# Interface mutations in a minibinder against a putative pterin-4-alpha-carbinolamine dehydratase

The target was a putative pterin-4-alpha-carbinolamine dehydratase.

Target sequence: MKLTEQQIENALKELKGWEFGDDAIHTSFEFNNFKEAFSVMTRIAFEAEAQQHHPEWTNVYNELSITLSTHDAGGVTEKDIEMAKTIEDIIDAD

Starting binder sequence: SEERAALEKAEYKLKRKVRIYMYWHEKLLARGKGDSDRGREFKAEYEEAKNKLAEVQALLALQ

Here is the predicted structure of the unmutated complex.
């Protein structure tokens, strides 16, 4: 179910570094090198498959940009928030 | 030094903000929404983060 802007902003209070735009949330990470970026992407990919919710992302060398939205809902849902939390947990475990 | 380490941490956080606000600023511009309330907010946040980053980088250069 599509979240309201207020619901998204409240959820993002716990997700420093994620910003809501029109219909998605977005973040960017910088790693020491490509190997570290790719390793994190691999861990995220396993979680994305487990959650059956996959990010839109771009990796250029040591930079990884991630955008989350739910196409069927036309915006941001709890699935996007849960995936963002999972991603931050993966980053923090490093 | 502890001072340098603190500045490097601030630099990392500000670089992250610059990338994120630039993403939304450019995306809203491409969708014709640059003059919306949200578009103006992202532009302002992007420029503020850039200015703060420049200050931190100048301080790092003095270390």
């Amino acid at each position: 179910m599509k979240l309201t802007e207020q619901q998204i902003e409240n959820a993002l209070k716990e997700l420093k570094g994620w910003e809501f735009g029109d219909d998605a949330i977005h973040t960017s990470f910088e790693f020491n090198n490509f190997k570290e970026a790719f390793s994190v992407m691999t861990r995220i990919a396993f979680e994305a498959e487990a959650q059956q919710h996959h990010p839109e992302w771009t990796n250029v060398y040591n930079e990884l940009s991630i955008t989350l939205s739910t196409h069927d809902a036309g915006g941001v849902t709890e699935k996007d928030i849960e995936m963002a939390k999972t991603i931050e947990d993966i980053i923090d475990a490093d | 030094s502890e001072e340098r380490a603190a500045l490097e941490k601030a630099e990392y956080k500000l670089k992250r903000k610059v990338r994120i606000y630039m993403y939304w600023h450019e995306k809203l511009l491409a969708r014709g929404k640059g003059d919306s309330d949200r578009g103006r907010e992202f532009k302002a946040e992007y420029e503020e983060a850039k200015n703060k980053l420049a200050e931190v980088q100048a301080l790092l250069a003095l270390q």

All structures and effects on binding were predicted computationally, and none was measured.

## 1. L28Y

The binder bearing L28Y was predicted to engage the target far more tightly than the starting design. Leu28, in binder helix 1, had only grazed the target's loop residue Asp22. Tyr28 packed against target Gly21 and Asp22 and hydrogen-bonded to both the backbone and side chain of Asp22. Its longer reach and hydroxyl group probably explained the gain.

Elsewhere, binder Trp24, Arg38 and Phe42 gained contacts with target Glu19, while Ile20 lost its own. Binder Arg31 lost a salt bridge to target Asp23, and Lys33 stopped packing against Asp22. L28Y was carried forward.

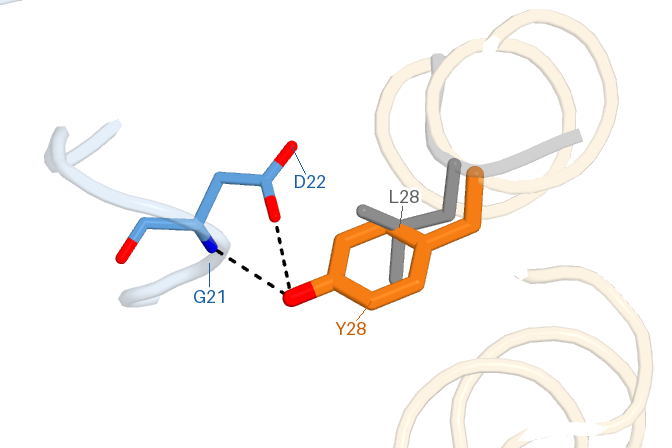
L28Y beside target Gly21 and Asp22, with the old side chain in gray, the new one in orange and target residues in blue. These views use one predicted model apiece and draw its polar contacts as dashes; the text goes by what most predictions agree on, which may be fewer bonds.

## 2. I20R

With I20R, predicted binding came out far weaker than for the best design so far. Ile20, in helix 1, had rested against target Gly17, His26 and Thr27. In an altered pose, Arg20 reached target Gly17, Thr27, Phe29 and Glu88, all former partners of binder Arg16. The new arginine may have drawn the helix out of register, and it was not retained.

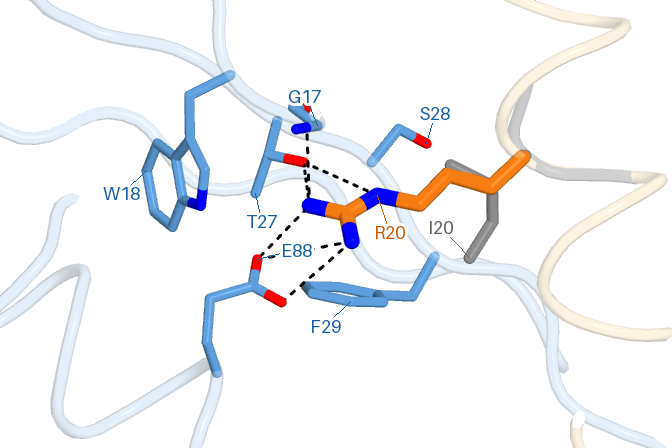
I20R near target Gly17, Thr27, Phe29 and Glu88, with the old binder laid onto the new pose.

## 3. R16H

The prediction for R16H was that the binder would bind much worse than the best design so far. Arg16, in helix 1, had packed against target Gly17 and Phe29, hydrogen-bonded to Thr27 and the Ser28 backbone, and formed a salt bridge with Glu88. The mutant could not be placed reliably. Histidine, shorter and mostly neutral, probably could not span this network.

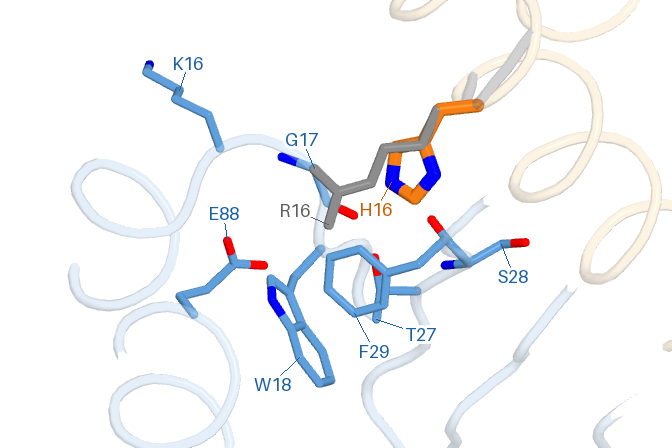
R16H overlaid on the earlier pose, near target Gly17, Thr27, Phe29 and Glu88.

## 4. R16E+R19K

Computed binding by the R16E+R19K mutant fell far behind that of the best design so far. Binder Arg19, a helical turn from Arg16, had hydrogen-bonded to target Ser28 and paired with Glu30. No dependable pose emerged. Glu16 might be repelled by target Glu88, while Lys19 kept the charge but lacked arginine's hydrogen-bonding geometry. Their effects could not be separated.

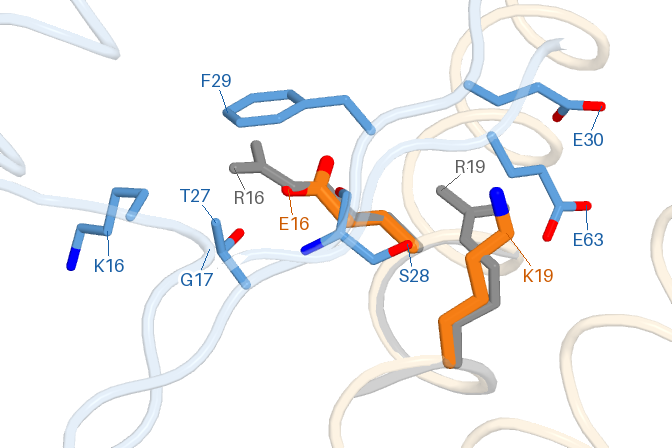
R16E+R19K overlaid on the earlier pose, near target Thr27, Ser28, Phe29 and Glu30.

## 5. I20R+R31E

Swapping in I20R+R31E left a far weaker predicted binder than the best design so far. The pose shifted, with binder Arg20 again reaching target Thr27 and Glu88. Binder Arg31 had formed a salt bridge with target Asp22, whereas the like-charged Glu31 held no lasting contact. Because I20R alone was already very damaging, the cost of R31E remained unclear.

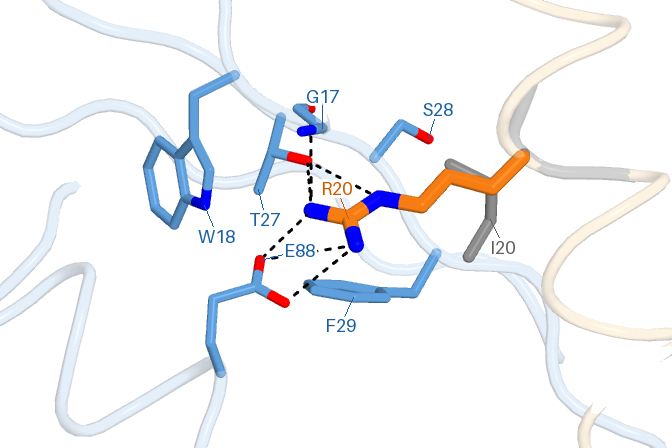
I20R near target Gly17, Thr27, Phe29 and Glu88, with the old binder superposed on the new pose.

## 6. Y12R+Y23Q

Relative to the best design so far, Y12R+Y23Q was expected to bind much worse. In helix 1, Tyr12 had lain against target Glu30, and Tyr23 had packed against target His26 and hydrogen-bonded to Thr67. The mutant's placement was uncertain. Loss of aromatic surface over the target's strands was a plausible cause, although neither mutation was tested alone.

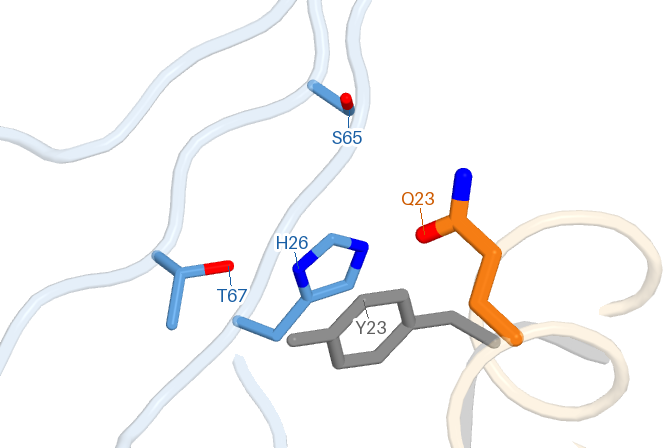
Y23Q overlaid on the earlier pose, near target His26, Ser65 and Thr67.

## 7. R16F

The binder bearing R16F was predicted to engage the target far less tightly than the best design so far. No trustworthy pose was found. Phenylalanine could in principle pack against target Phe29, but could not replace arginine's hydrogen bonds or its salt bridge to target Glu88, suggesting that bulk alone was insufficient.

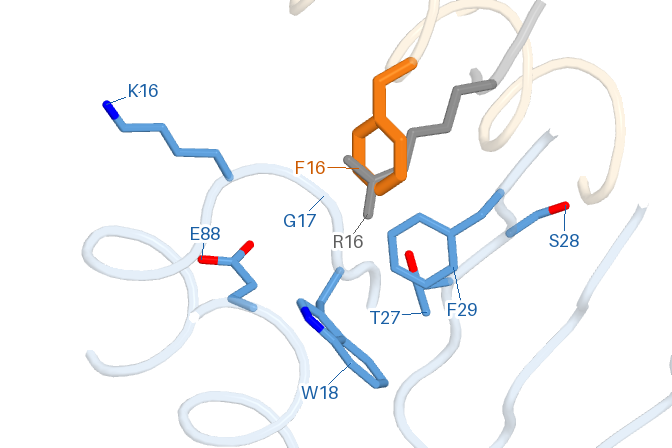
R16F beside target Gly17, Thr27, Phe29 and Glu88.

## 8. I20N+W24E

With I20N+W24E, modelled binding came out much weaker than for the best design so far. Binder Trp24, a turn from Ile20, had covered target Glu19, Phe20, Gly21, Ala24 and His26 and hydrogen-bonded to the Glu19 backbone. The mutant lacked a reliable pose. Together, the polar replacements probably removed the central hydrophobic patch, while adding negative charge near an acidic surface.

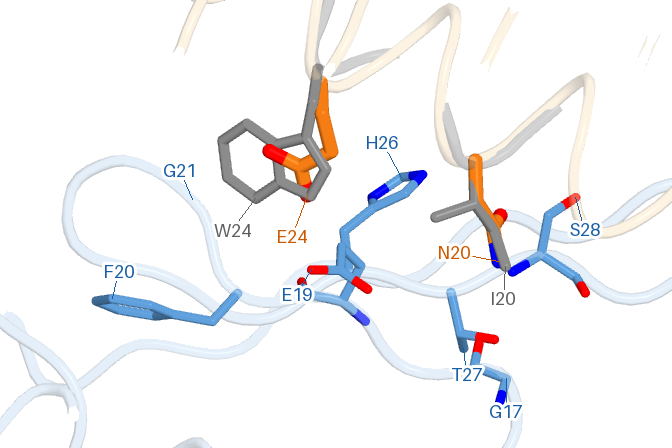
I20N+W24E overlaid on the earlier pose, near target Gly17, Glu19, Phe20, Gly21 and His26.

## 9. R16I+I20R

Once R16I+I20R was made, the binder was predicted to bind far worse than the best design so far. In a changed pose, binder Ile16 touched target Phe31, and Arg20 took over the contacts with target Gly17, Thr27, Phe29 and Glu88. An arginine one turn along the helix could thus reach the same site, but apparently could not substitute for the original arrangement.

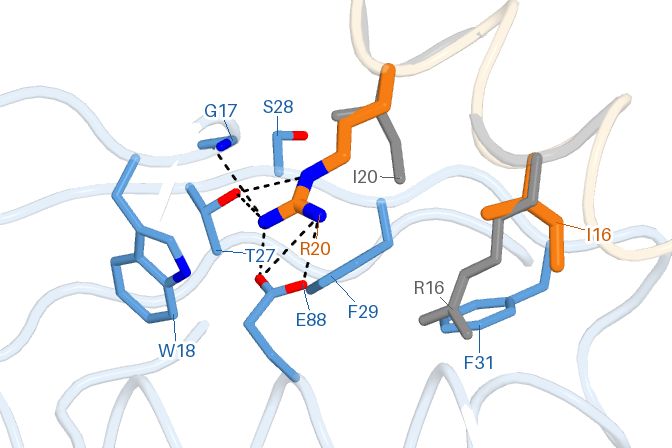
R16I+I20R near target Thr27, Phe29, Phe31 and Glu88, with the old binder laid onto the new pose.

## 10. Y12M+R16I

Predicted binding by the Y12M+R16I mutant trailed that of the best design so far by a wide margin. The complex could not be modelled with confidence. Ile16 had no means of reproducing arginine's polar bonds to target Thr27, Ser28 and Glu88, consistent with the other losses at this position. Any added cost of removing binder Tyr12 from target Glu30 was unresolved.

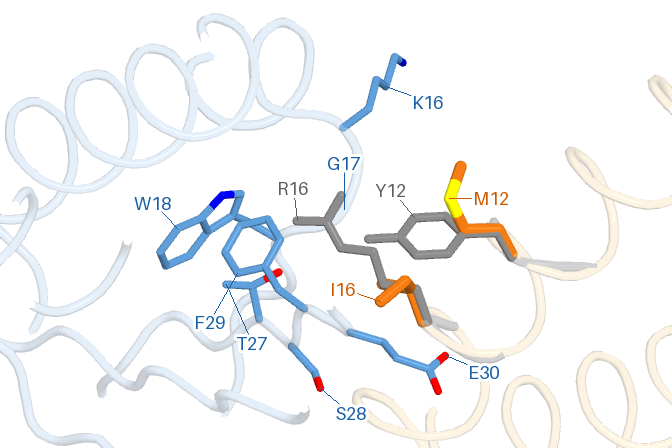
Y12M+R16I overlaid on the earlier pose, near target Thr27, Ser28, Phe29 and Glu30.

## 11. R16S+Y23F

Introducing R16S+Y23F left a much weaker predicted binder than the best design so far. Its position on the target was poorly defined. Ser16 was presumably too short to reach target Glu88, and Phe23 lacked the hydroxyl for a hydrogen bond to target Thr67. The share of each mutation was unknown.

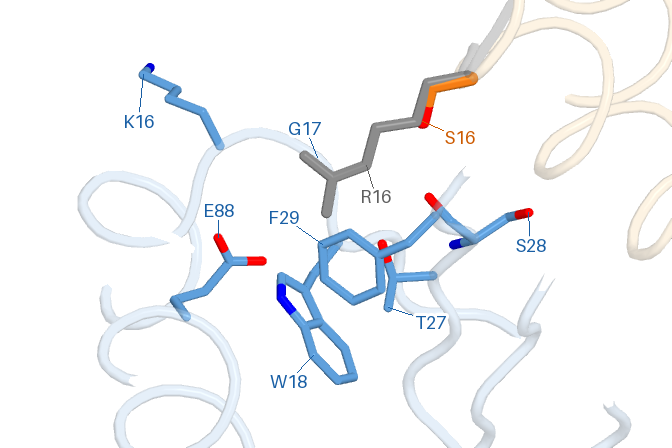
R16S overlaid on the earlier pose, near target Gly17, Thr27, Phe29 and Glu88.

## 12. D37E

Relative to the best design so far, D37E was expected to bind about the same. Neither Asp37 nor Glu37, in binder helix 2, made a persistent target contact, which probably explained the tolerance of this charge-preserving mutation. It was not carried forward.

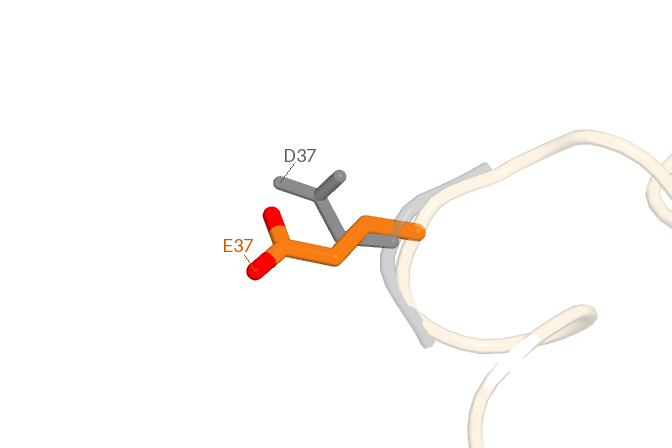
D37E, with no target residue close enough to be drawn.

## 13. R19T

The binder bearing R19T was predicted to hold the target far less tightly than the best design so far. Binder Arg19 had packed against and hydrogen-bonded to target Ser28 and formed a salt bridge with Glu30. The mutant gave no convincing pose. Threonine was probably too short for these strand residues, and it offered no complementary charge.

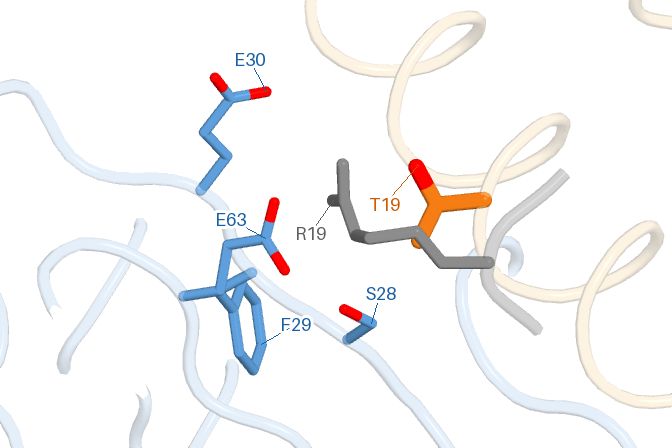
R19T beside target Ser28, Phe29, Glu30 and Glu63.

## 14. R19T+Y28H

With R19T+Y28H, computed binding came out far weaker than for the best design so far. The pose was again uncertain. Binder His28 may have been unable to match tyrosine's hydrogen bonds to target Asp22, but R19T alone had caused a large loss, so little could be inferred about histidine.

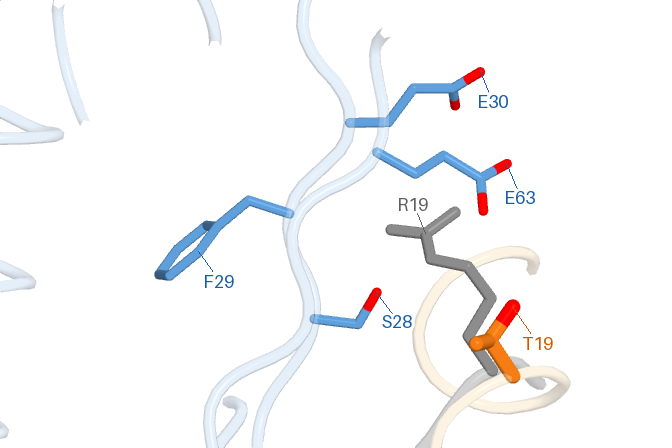
R19T overlaid on the earlier pose, near target Ser28, Phe29, Glu30 and Glu63.

## 15. I20Y

The prediction for I20Y was that the binder would bind much worse than the best design so far. Binder Ile20 had fitted against target Gly17, His26 and Thr27, whereas the mutant could not be positioned reliably. The larger ring may not have fitted between the helix and the target.

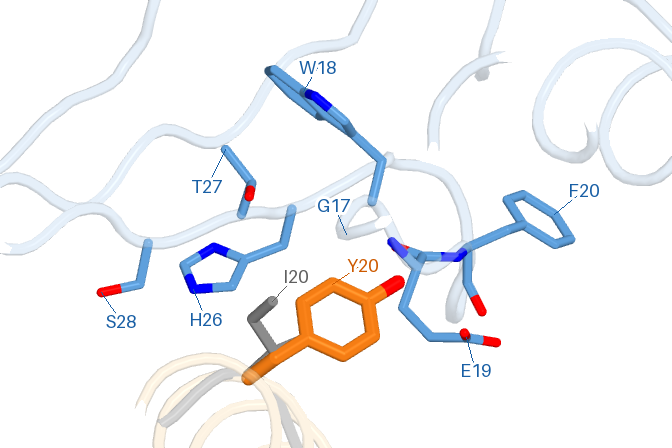
I20Y overlaid on the earlier pose, near target Gly17, Glu19, His26 and Thr27.

## 16. M22K+R31K

Predicted binding by the M22K+R31K mutant surpassed that of the best design so far. In helix 1, neither Met22 nor Lys22 contacted the target consistently, and Lys31 kept the packing and salt bridge that Arg31 had made with target Asp22. These contacts did not explain the gain, and neither mutation could be credited alone. Both were carried forward.

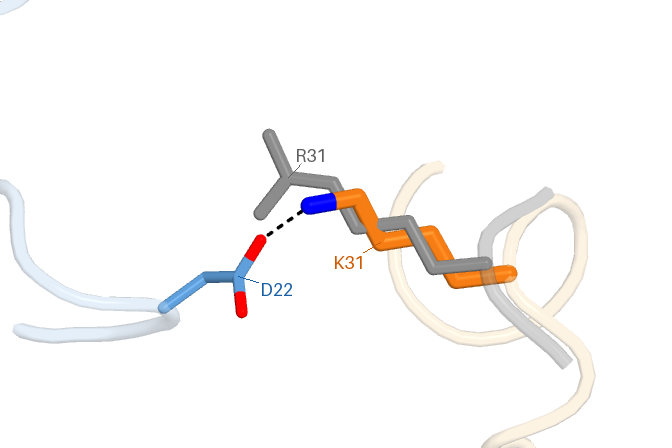
R31K beside target Asp22.

## 17. I20A

Swapping in I20A left a far weaker predicted binder than the best design so far. In that design, Ile20 packed against target Gly17, Glu19, His26 and Thr27. The mutant had no well-defined pose, and alanine was probably too small to fill the space. Together with the arginine and tyrosine results, this suggested a need for a medium-sized aliphatic side chain.

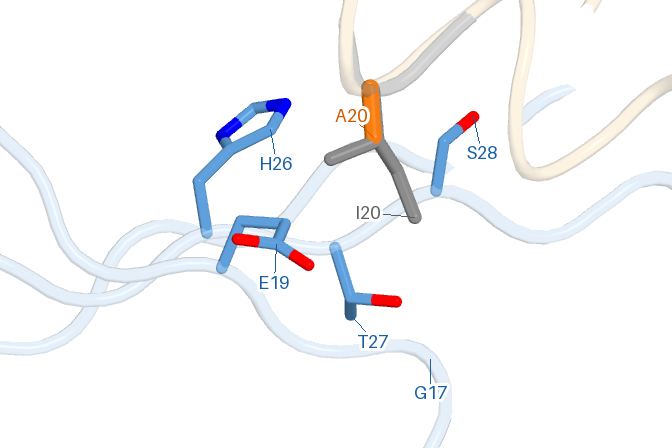
I20A overlaid on the earlier pose, near target Gly17, Glu19, His26 and Thr27.

## Final design and target preferences

The best design overall carried M22K+L28Y+R31K. It had a confidently modelled interface and was predicted to bind far better than the starting design.

Final sequence: SEERAALEKAEYKLKRKVRIYKYWHEKYLAKGKGDSDRGREFKAEYEEAKNKLAEVQALLALQ

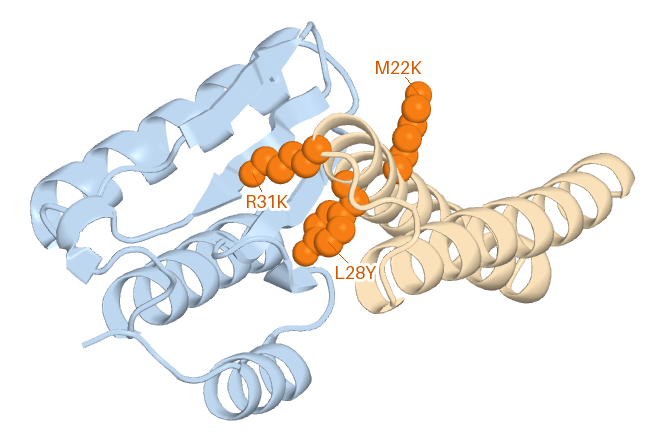
The final complex, with the target in pale blue, the binder in pale orange and the side chains that differ from the start as orange spheres.

The predictions favored a helix presenting a hydrophobic center to the target's strands, flanked by basic residues that met acidic ones. Single mutations gave the clearest support to binder Arg16, reaching target Thr27, Ser28 and Glu88; Arg19, engaging target Ser28 and Glu30; Ile20, fitted against target Gly17, His26 and Thr27; and Tyr28, hydrogen-bonded to the target's Asp22 backbone.

Binder Trp24 supplied broad aromatic packing and Tyr23 lay against target His26, although both were changed only in combinations. Either lysine or arginine at binder position 31 paired with target Asp22. Binder Tyr21, Lys33, Arg38 and Phe42 also made contacts but were never varied.

The predictions disfavored shorter, uncharged replacements for binder Arg16 or Arg19, and a small, aromatic or charged residue at position 20. They also disfavored making positions 20 and 24 polar together, or replacing both Tyr12 and Tyr23 with nonaromatic residues.